Researcher: A phenylalanine on a target helix, surrounded by binder side chains, marks this site on an XRE family transcriptional regulator from Mycobacteriaceae.

The target is: MPIDPSDLRRLGARLRELRLAAGETQAHTAAAVDITRTYLSEIEAGRKNITLDTLFSLAQHFNIEPAALLRVEVPLSEH

The starting minibinder, 66 residues long, is: SEEEKAEARRIYAELERLYREAAAGDREALREFARLLRENYRILASYKSSELDVAEVLEVFRRAAS

Predicted structure:
């Protein structure tokens, strides 16, 4: 199944928005979900195709259901 | 616990099945896929994921939006 690079960029931007809204640094968020700050930076930039368990850890951390993260074409304000 | 691990494994297997059906165009399978994610992601976060990655799942959600 073809990967659309814009999907990962939209997901990354969405995760960055959630982190900033929570008032967290990359180091803080990365530590909370047991990944490196550098890895989170790559995720936010849309450069990493992450595992589902990493996605679920981020969803749990931000208290948001995974479909709200995964529907990258629907603004978070509409979820 | 072993009960939670076994439950998580069953749910990941079901997600993989529903992914394949949704990727083939089955909209009901996508709805069930999303429901399983919503109901179970906290337990799934504690255990190793399936062979699916986020890009694969994003593609399925993108197709449903078109």
């Amino acid at each position: 199944m073809p990967i659309d690079p814009s999907d990962l960029r939209r997901l990354g931007a969405r995760l960055r928005e959630l982190r900033l809204a929570a008032g967290e640094t990359q180091a803080h968020t990365a530590a909370a979900v047991d990944i490196t700050r550098t890895y989170l930076s790559e995720i936010e930039a849309g450069r990493k195709n992450i595992t589902l368990d990493t996605l679920f850890s981020l969803a749990q951390h931000f208290n948001i259901e995974p479909a709200a993260l995964l529907r990258v074409e629907v603004p978070l304000s509409e979820h | 616990s072993e009960e939670e691990k076994a439950e998580a494994r069953r749910i990941y297997a079901e997600l993989e099945r529903l992914y394949r059906e949704a990727a083939a165009g089955d909209r009901e399978a996508l709805r069930e896929f999303a429901r399983l994610l919503r109901e179970n992601y906290r337990i799934l976060a504690s255990y190793k994921s399936s062979e699916l990655d986020v890009a694969e799942v994003l593609e399925v959600f993108r197709r449903a939006a078109s």

Modeller: That residue is target Phe56, met by the binder's first two helices. The binder's following loop and third helix lie along target Asn49, Leu52, Leu70 and the amino-terminal region. Nothing here is measured in a lab: both the structures and the outcomes are computed.

Researcher: Binder Ala45 touches target Phe56, and the binder's loop Leu52 meets the target's own Leu52. What does A45Q+L52Q do?

Modeller: Predicted affinity falls sharply, so the starting design remains the running best. The variant cannot be placed reliably. Polar glutamines probably suit these hydrophobic contacts poorly, though either could be responsible.

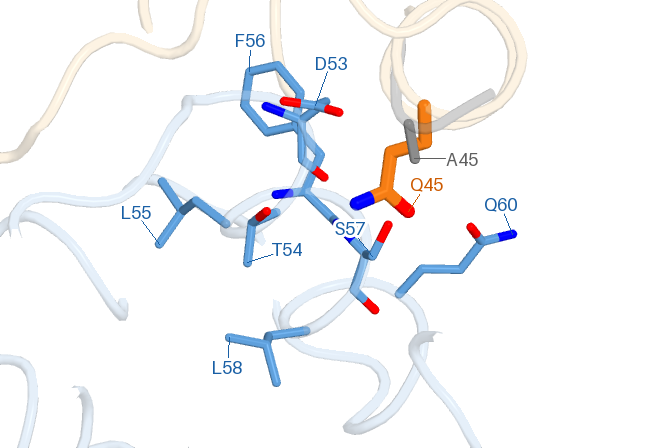
A45Q overlaid on the earlier pose near target Phe56 and Gln60, with the old side chain gray, the new one orange and target residues blue. Throughout, dashed lines are the polar contacts of just the one model drawn; the discussion ignores those that don't recur across predictions.

Researcher: And R38D+S49G? Binder Arg38, in helix 2, rests against target Glu65, and loop Ser49 against target Asp53.

Modeller: This variant is predicted to bind far better and becomes the running best. Binder Asp38 hydrogen-bonds to the backbone of target Ala67, which may outweigh the like charge of nearby Glu65. Binder Gly49 only grazes target Asp53, which gains a hydrogen bond from binder Tyr12. Either substitution could supply the benefit.

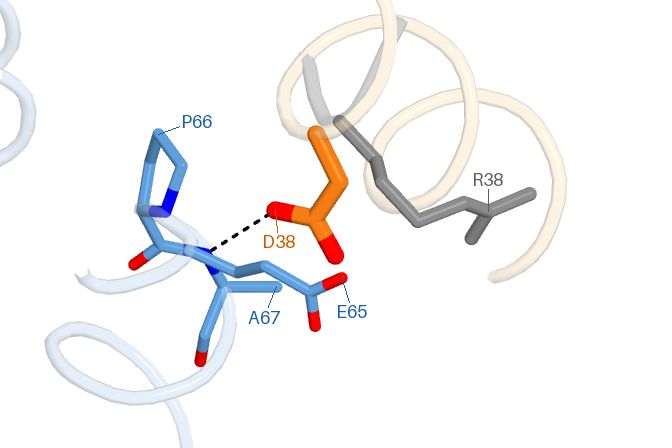
R38D beside target Glu65, Pro66 and Ala67.

Researcher: In L37M+A55G, binder Leu37 starts against target Phe56 and Pro66, while Ala55, in helix 3, touches target Ile3 and Asn49. What happens?

Modeller: Predicted affinity rises, and both substitutions join the running best. Binder Met37 keeps leucine's contacts and adds target Ala67 and Leu70, so its longer, flexible chain may fill this hydrophobic patch better. Binder Gly55 retains just the backbone hydrogen bond to target Asn49. Their contributions cannot be separated.

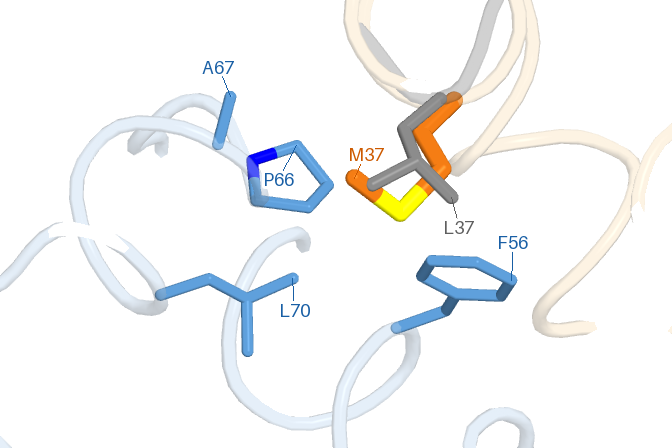
L37M among target Phe56, Pro66, Ala67 and Leu70.

Researcher: What about I43L+L58F? Binder Ile43 has no lasting target contact, and Leu58, in helix 3, meets target Asp7, Leu11 and Leu70.

Modeller: It is predicted to bind worse and is dropped. Binder Phe58 adds target Val72, but binder Met37 loses target Leu70, and binder Val54 loses target Leu52. The ring may displace its neighbours.

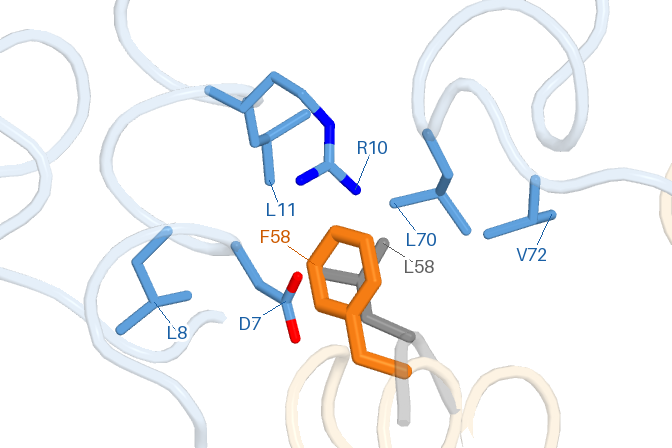
L58F near target Asp7, Leu11, Leu70 and Val72.

Researcher: Binder Tyr12, in helix 1, hydrogen-bonds to target Asp53 and touches Phe56; binder Glu59 contacts target Met1. How does Y12I+E59M fare?

Modeller: Predicted affinity falls, so neither is kept. Binder Met59 still meets target Met1, but binder Ile12 makes no lasting contact. Losing tyrosine's reach and hydroxyl may contribute.

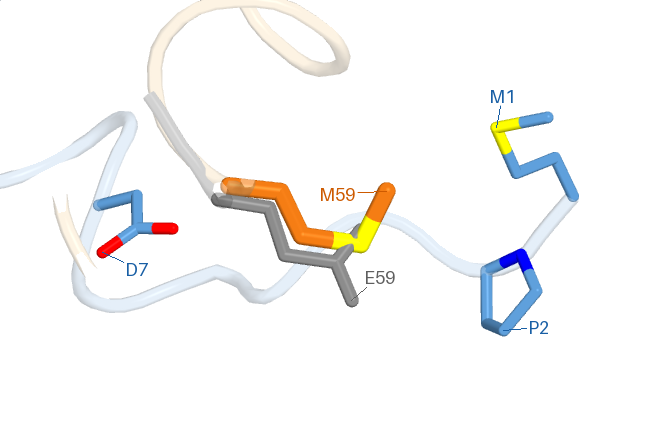
E59M beside target Met1, Pro2 and Asp7.

Researcher: Take D38E+L44I. Binder Asp38 lies against target Glu65 and Ala67, and binder Leu44 against target Phe56.

Modeller: The pair is predicted to bind worse than the running best. Binder Glu38 keeps the backbone bond and Ile44 keeps its partner, but binder Tyr41 and Arg42 lose target Gln60. A longer acid or different branching may shift helix 2.

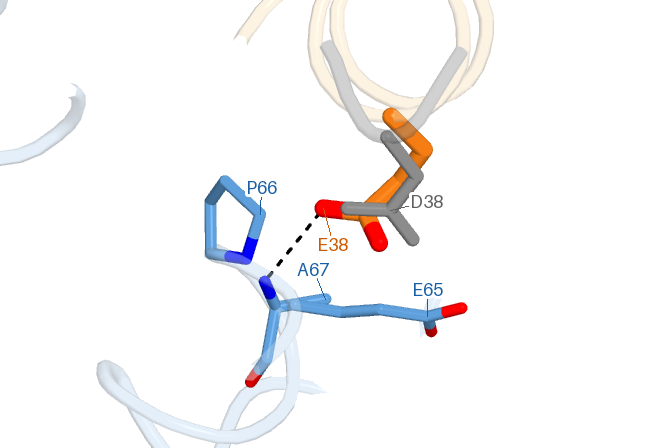
D38E next to target Glu65, Pro66 and Ala67.

Researcher: Binder Leu52 meets target Leu52 through both side chain and backbone, while binder Val57 only brushes target Leu52 and Leu70. What follows from L52R+V57Q?

Modeller: A large fall in predicted affinity rules it out. No dependable arrangement emerges to inspect, but charged and polar groups are plausibly costly beside those leucines.

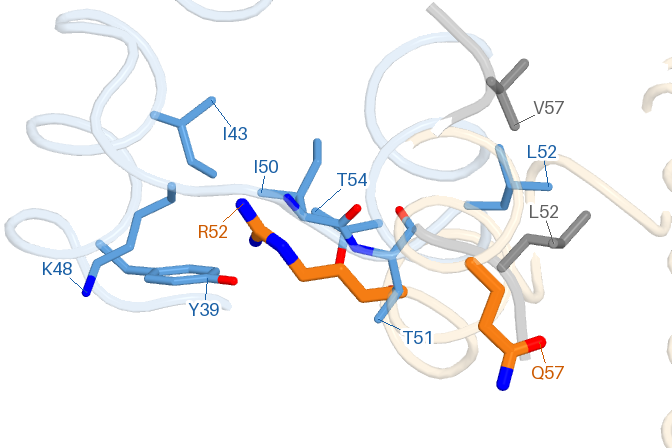
L52R+V57Q overlaid on the earlier pose near target Ile50, Thr51 and Leu52.

Researcher: V57A+F61S changes that same lightly engaged valine, plus binder Phe61, which leans on target Leu70 and Arg71 from helix 3. The result?

Modeller: It is predicted to bind much worse and is discarded. Binder Ala57 remains marginal, while Ser61 hydrogen-bonds to the backbone of target Val72. That bond probably cannot repay the hydrophobic bulk removed from both positions.

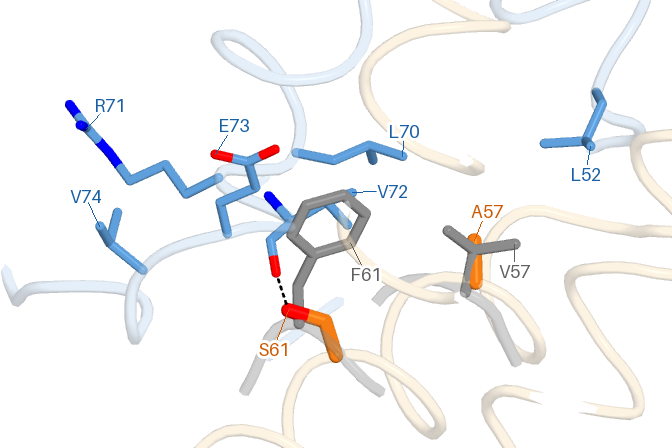
V57A+F61S with target Leu52, Leu70, Arg71 and Val72.

Researcher: And L52I+D53T, in the loop? Binder Leu52 pairs with target Leu52, and binder Asp53 touches target Asn49.

Modeller: Predicted affinity is about unchanged, and the running best stands. Binder Ile52 preserves the packing and backbone bond, and Thr53 hydrogen-bonds to target Asn49. Binder Met37 loses target Ala67 and Leu70, so gains and losses may cancel.

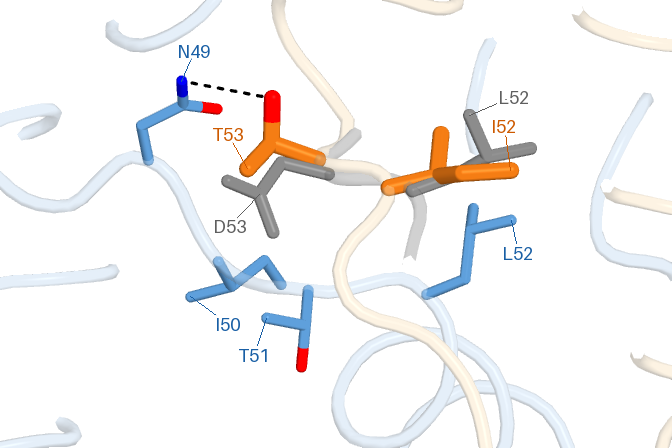
L52I+D53T along target Asn49 through Leu52.

Researcher: Binder Val54 nestles among target Leu11, Ile50, Leu52 and Leu55, with binder Phe61 on target Leu70 and Arg71. What does V54I+F61Y give?

Modeller: Predicted affinity falls, and the pair is set aside. Binder Ile54 adds target Thr51 and Leu70, and binder Tyr61 keeps the ring's contacts, yet binder Arg62 loses packing against target Asp7. Crowding or an awkwardly placed hydroxyl could explain why added contacts fail to help.

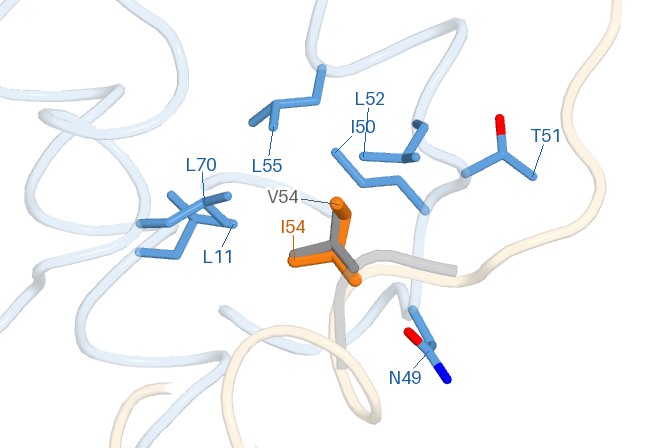
V54I among target Leu11, Ile50, Leu52, Leu55 and Leu70.

Researcher: How about Y47N+L52W? In the binder's loop, Tyr47 skims target Asp53, and Leu52 pairs with target Leu52.

Modeller: That variant is predicted to bind far worse and goes no further. Binder Asn47 has no stable partner, while Trp52 keeps leucine's contacts. Binder Leu15 loses target Phe56, perhaps because the bulky indole shifts the binder, but the contacts hardly explain so large a fall.

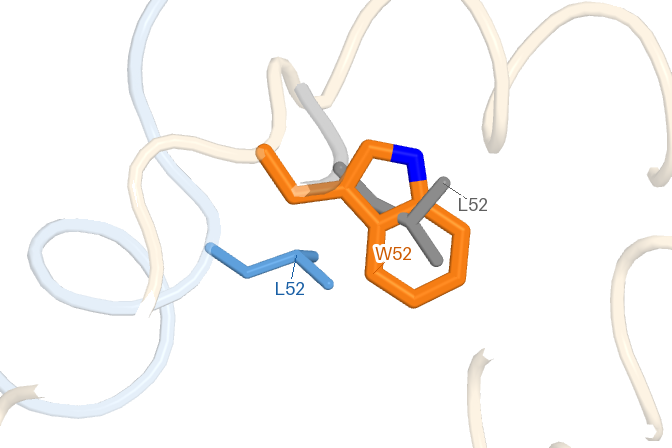
Binder L52W against target Leu52.

Researcher: Binder Tyr41 spans target Phe56, Ala59, Gln60, Glu65 and Pro66 from helix 2, and binder Gly49 grazes target Asp53. What of Y41Q+G49N?

Modeller: Predicted affinity falls below the running best. Binder Gln41 touches target Pro66 and hydrogen-bonds to the backbone of target Ile64, while the backbone of binder Asn49 bonds to target Asp53. The ring's broad coverage seems worth more than these new bonds.

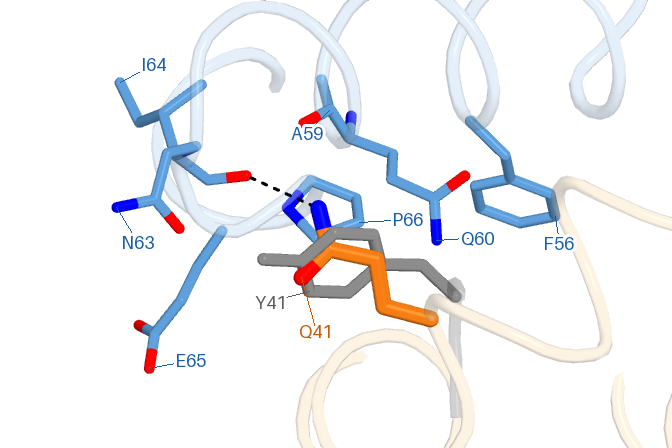
Y41Q near target Phe56, Gln60, Ile64 and Pro66.

Researcher: Consider M37I+L58F. Binder Met37 reaches target Phe56, Pro66, Ala67 and Leu70; binder Leu58 meets target Asp7, Leu11 and Leu70.

Modeller: Predicted affinity falls steeply, and neither is adopted. Binder Phe58 keeps leucine's partners, but Ile37 misses target Leu70. A shorter, branched side chain and a bulkier ring may both fit poorly around that shared leucine.

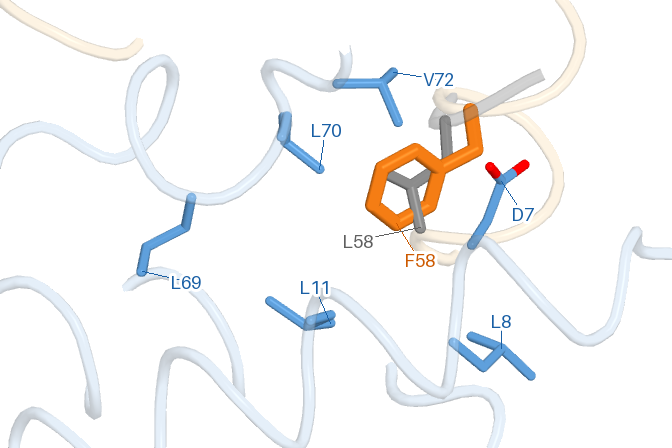
L58F beside target Asp7, Leu11 and Leu70.

Researcher: Y12H+Y47K replaces two binder tyrosines. Tyr12 bonds to target Asp53 and touches Phe56, whereas Tyr47 only skims that aspartate. How does it compare?

Modeller: It is predicted to bind about as well, leaving the running best in place. Binder His12 just brushes target Asp53, and binder Lys47 has no lasting contact. The tyrosine hydrogen bond appears dispensable in this setting.

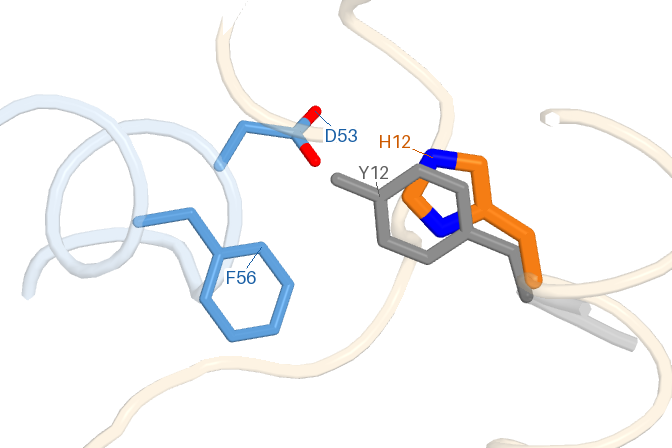
Y12H near target Asp53 and Phe56.

Researcher: And Y12H+D53T, with binder Tyr12 starting on target Asp53 and Phe56, and binder Asp53 on target Asn49?

Modeller: This pairing is predicted to bind much worse and is rejected. Binder Thr53 hydrogen-bonds to target Asn49, but binder His12 is disengaged, and binder Leu15 and Met37 both lose target Phe56. Each substitution is tolerated with another partner, so their effects seem to depend on context, here perhaps through uncovering the phenylalanine.

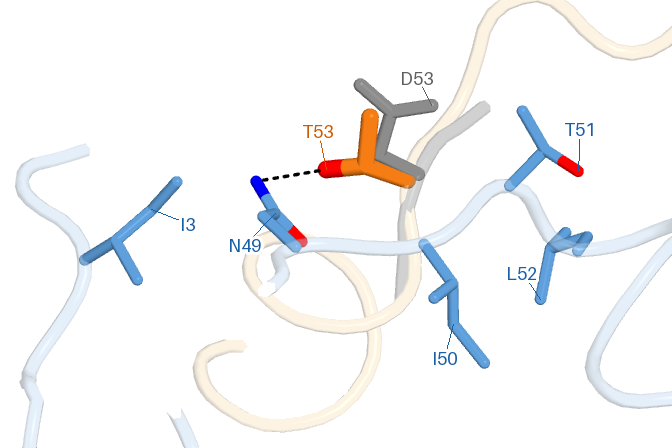
D53T with target Ile3, Asn49, Ile50 and Thr51.

Researcher: In helix 3, binder Glu56 hydrogen-bonds to target Asn49, and binder Leu58 contacts target Asp7, Leu11 and Leu70. What does E56D+L58F do?

Modeller: Predicted affinity falls a long way, so the running best holds. Binder Asp56, probably too short for the bond, merely grazes target Met1. Binder Phe58 keeps leucine's contacts, but Val54 loses target Leu52. Every variant carrying L58F fares worse, which casts suspicion on the ring without isolating it.

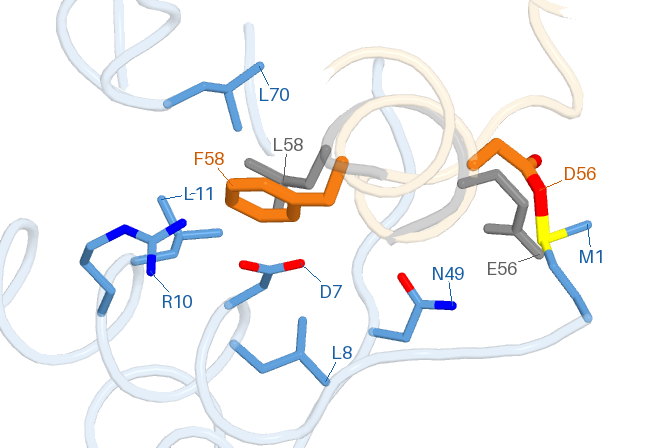
E56D+L58F near target Met1, Asp7, Leu11, Asn49 and Leu70.

Researcher: What about Y12I+D53W? Again, binder Tyr12 contacts target Asp53 and Phe56, and binder Asp53 touches target Asn49.

Modeller: Predicted affinity stays roughly level, and the pair is not carried forward. Binder Ile12 is out of steady contact, while Trp53 spreads across target Asn49, Ile50 and Thr51. That added surface may offset any cost of losing tyrosine.

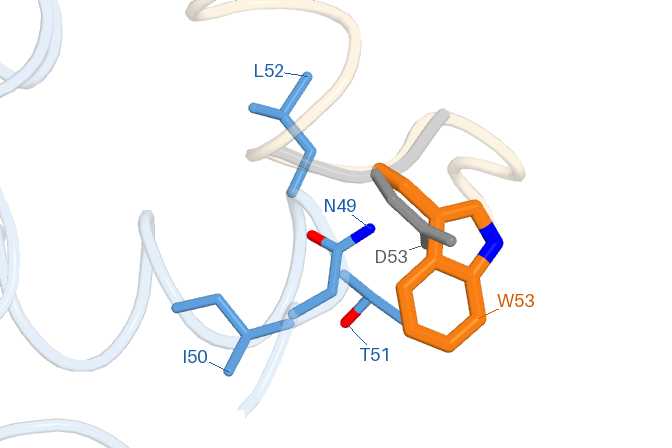
D53W along target Asn49, Ile50 and Thr51.

Researcher: Binder Met37 covers target Phe56, Pro66, Ala67 and Leu70, and binder Asp38 bonds to the backbone of target Ala67 beside Glu65. How does M37V+D38Y fare?

Modeller: It is predicted to bind far worse and is left behind. Binder Val37 reaches only target Phe56 and Pro66, and binder Tyr38 touches target Glu65 without the backbone bond. Lost reach and lost hydrogen bonding probably loosen helix 2.

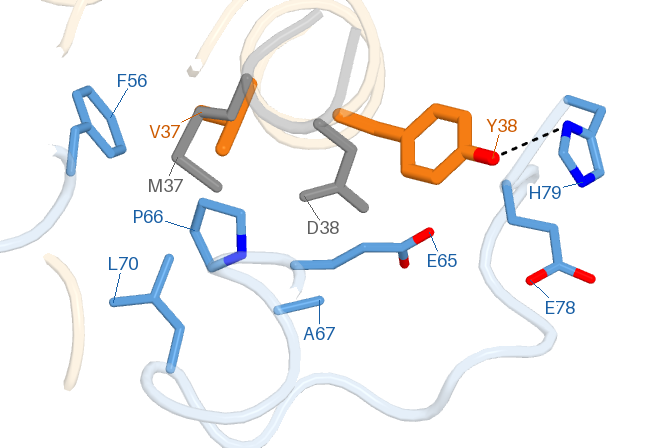
M37V+D38Y near target Phe56, Glu65, Pro66, Ala67 and Leu70.

Researcher: Which design is best overall?

Modeller: The one carrying L37M+R38D+S49G+A55G. It is predicted to bind far better than the start, with a confidently modelled interface.

Its sequence is: SEEEKAEARRIYAELERLYREAAAGDREALREFARLMDENYRILASYKGSELDVGEVLEVFRRAAS

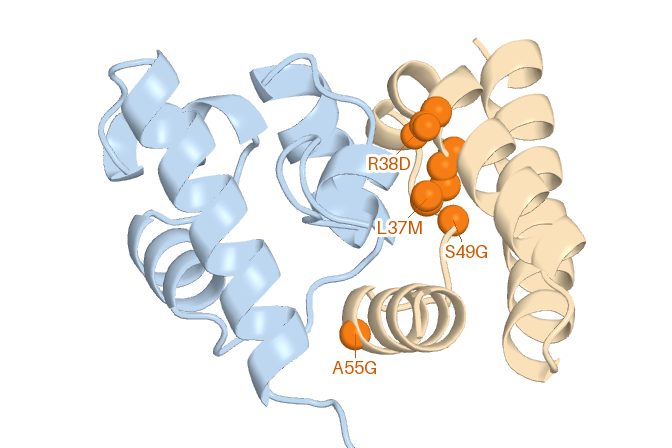
The final complex, with the target pale blue, the binder pale orange and side chains that differ from the start as orange spheres.

Researcher: So what does this target want from a binder?

Modeller: The substitutions come in pairs, so preferences at single positions are inferences. The predictions favor hydrophobic cover over target Phe56, Pro66 and Leu70: on the binder, a long, flexible Met37, a broad aromatic Tyr41, Leu44 and a small Ala45. They also favor a short hydrogen-bond acceptor, binder Asp38, facing the backbone of target Ala67, and they accommodate glycine at binder positions 49 and 55.

Along the binder's loop and third helix, they favor leucine or isoleucine at 52, compact valines at 54 and 57, Leu58 and Phe61. Backbone hydrogen bonds to target Ile50 and Leu52 align this stretch, binder Glu56 reaches target Asn49, and binder Arg62, never varied, forms salt bridges with target Asp4 and Asp7. Binder positions 12, 47 and 53 tolerate change only in some combinations.

The predictions argue against polar replacements at the hydrophobic contacts, bulky rings at binder 52 or 58, shorter branched residues at 37, and giving up an aromatic ring at 41 or 61 for a hydrogen bond.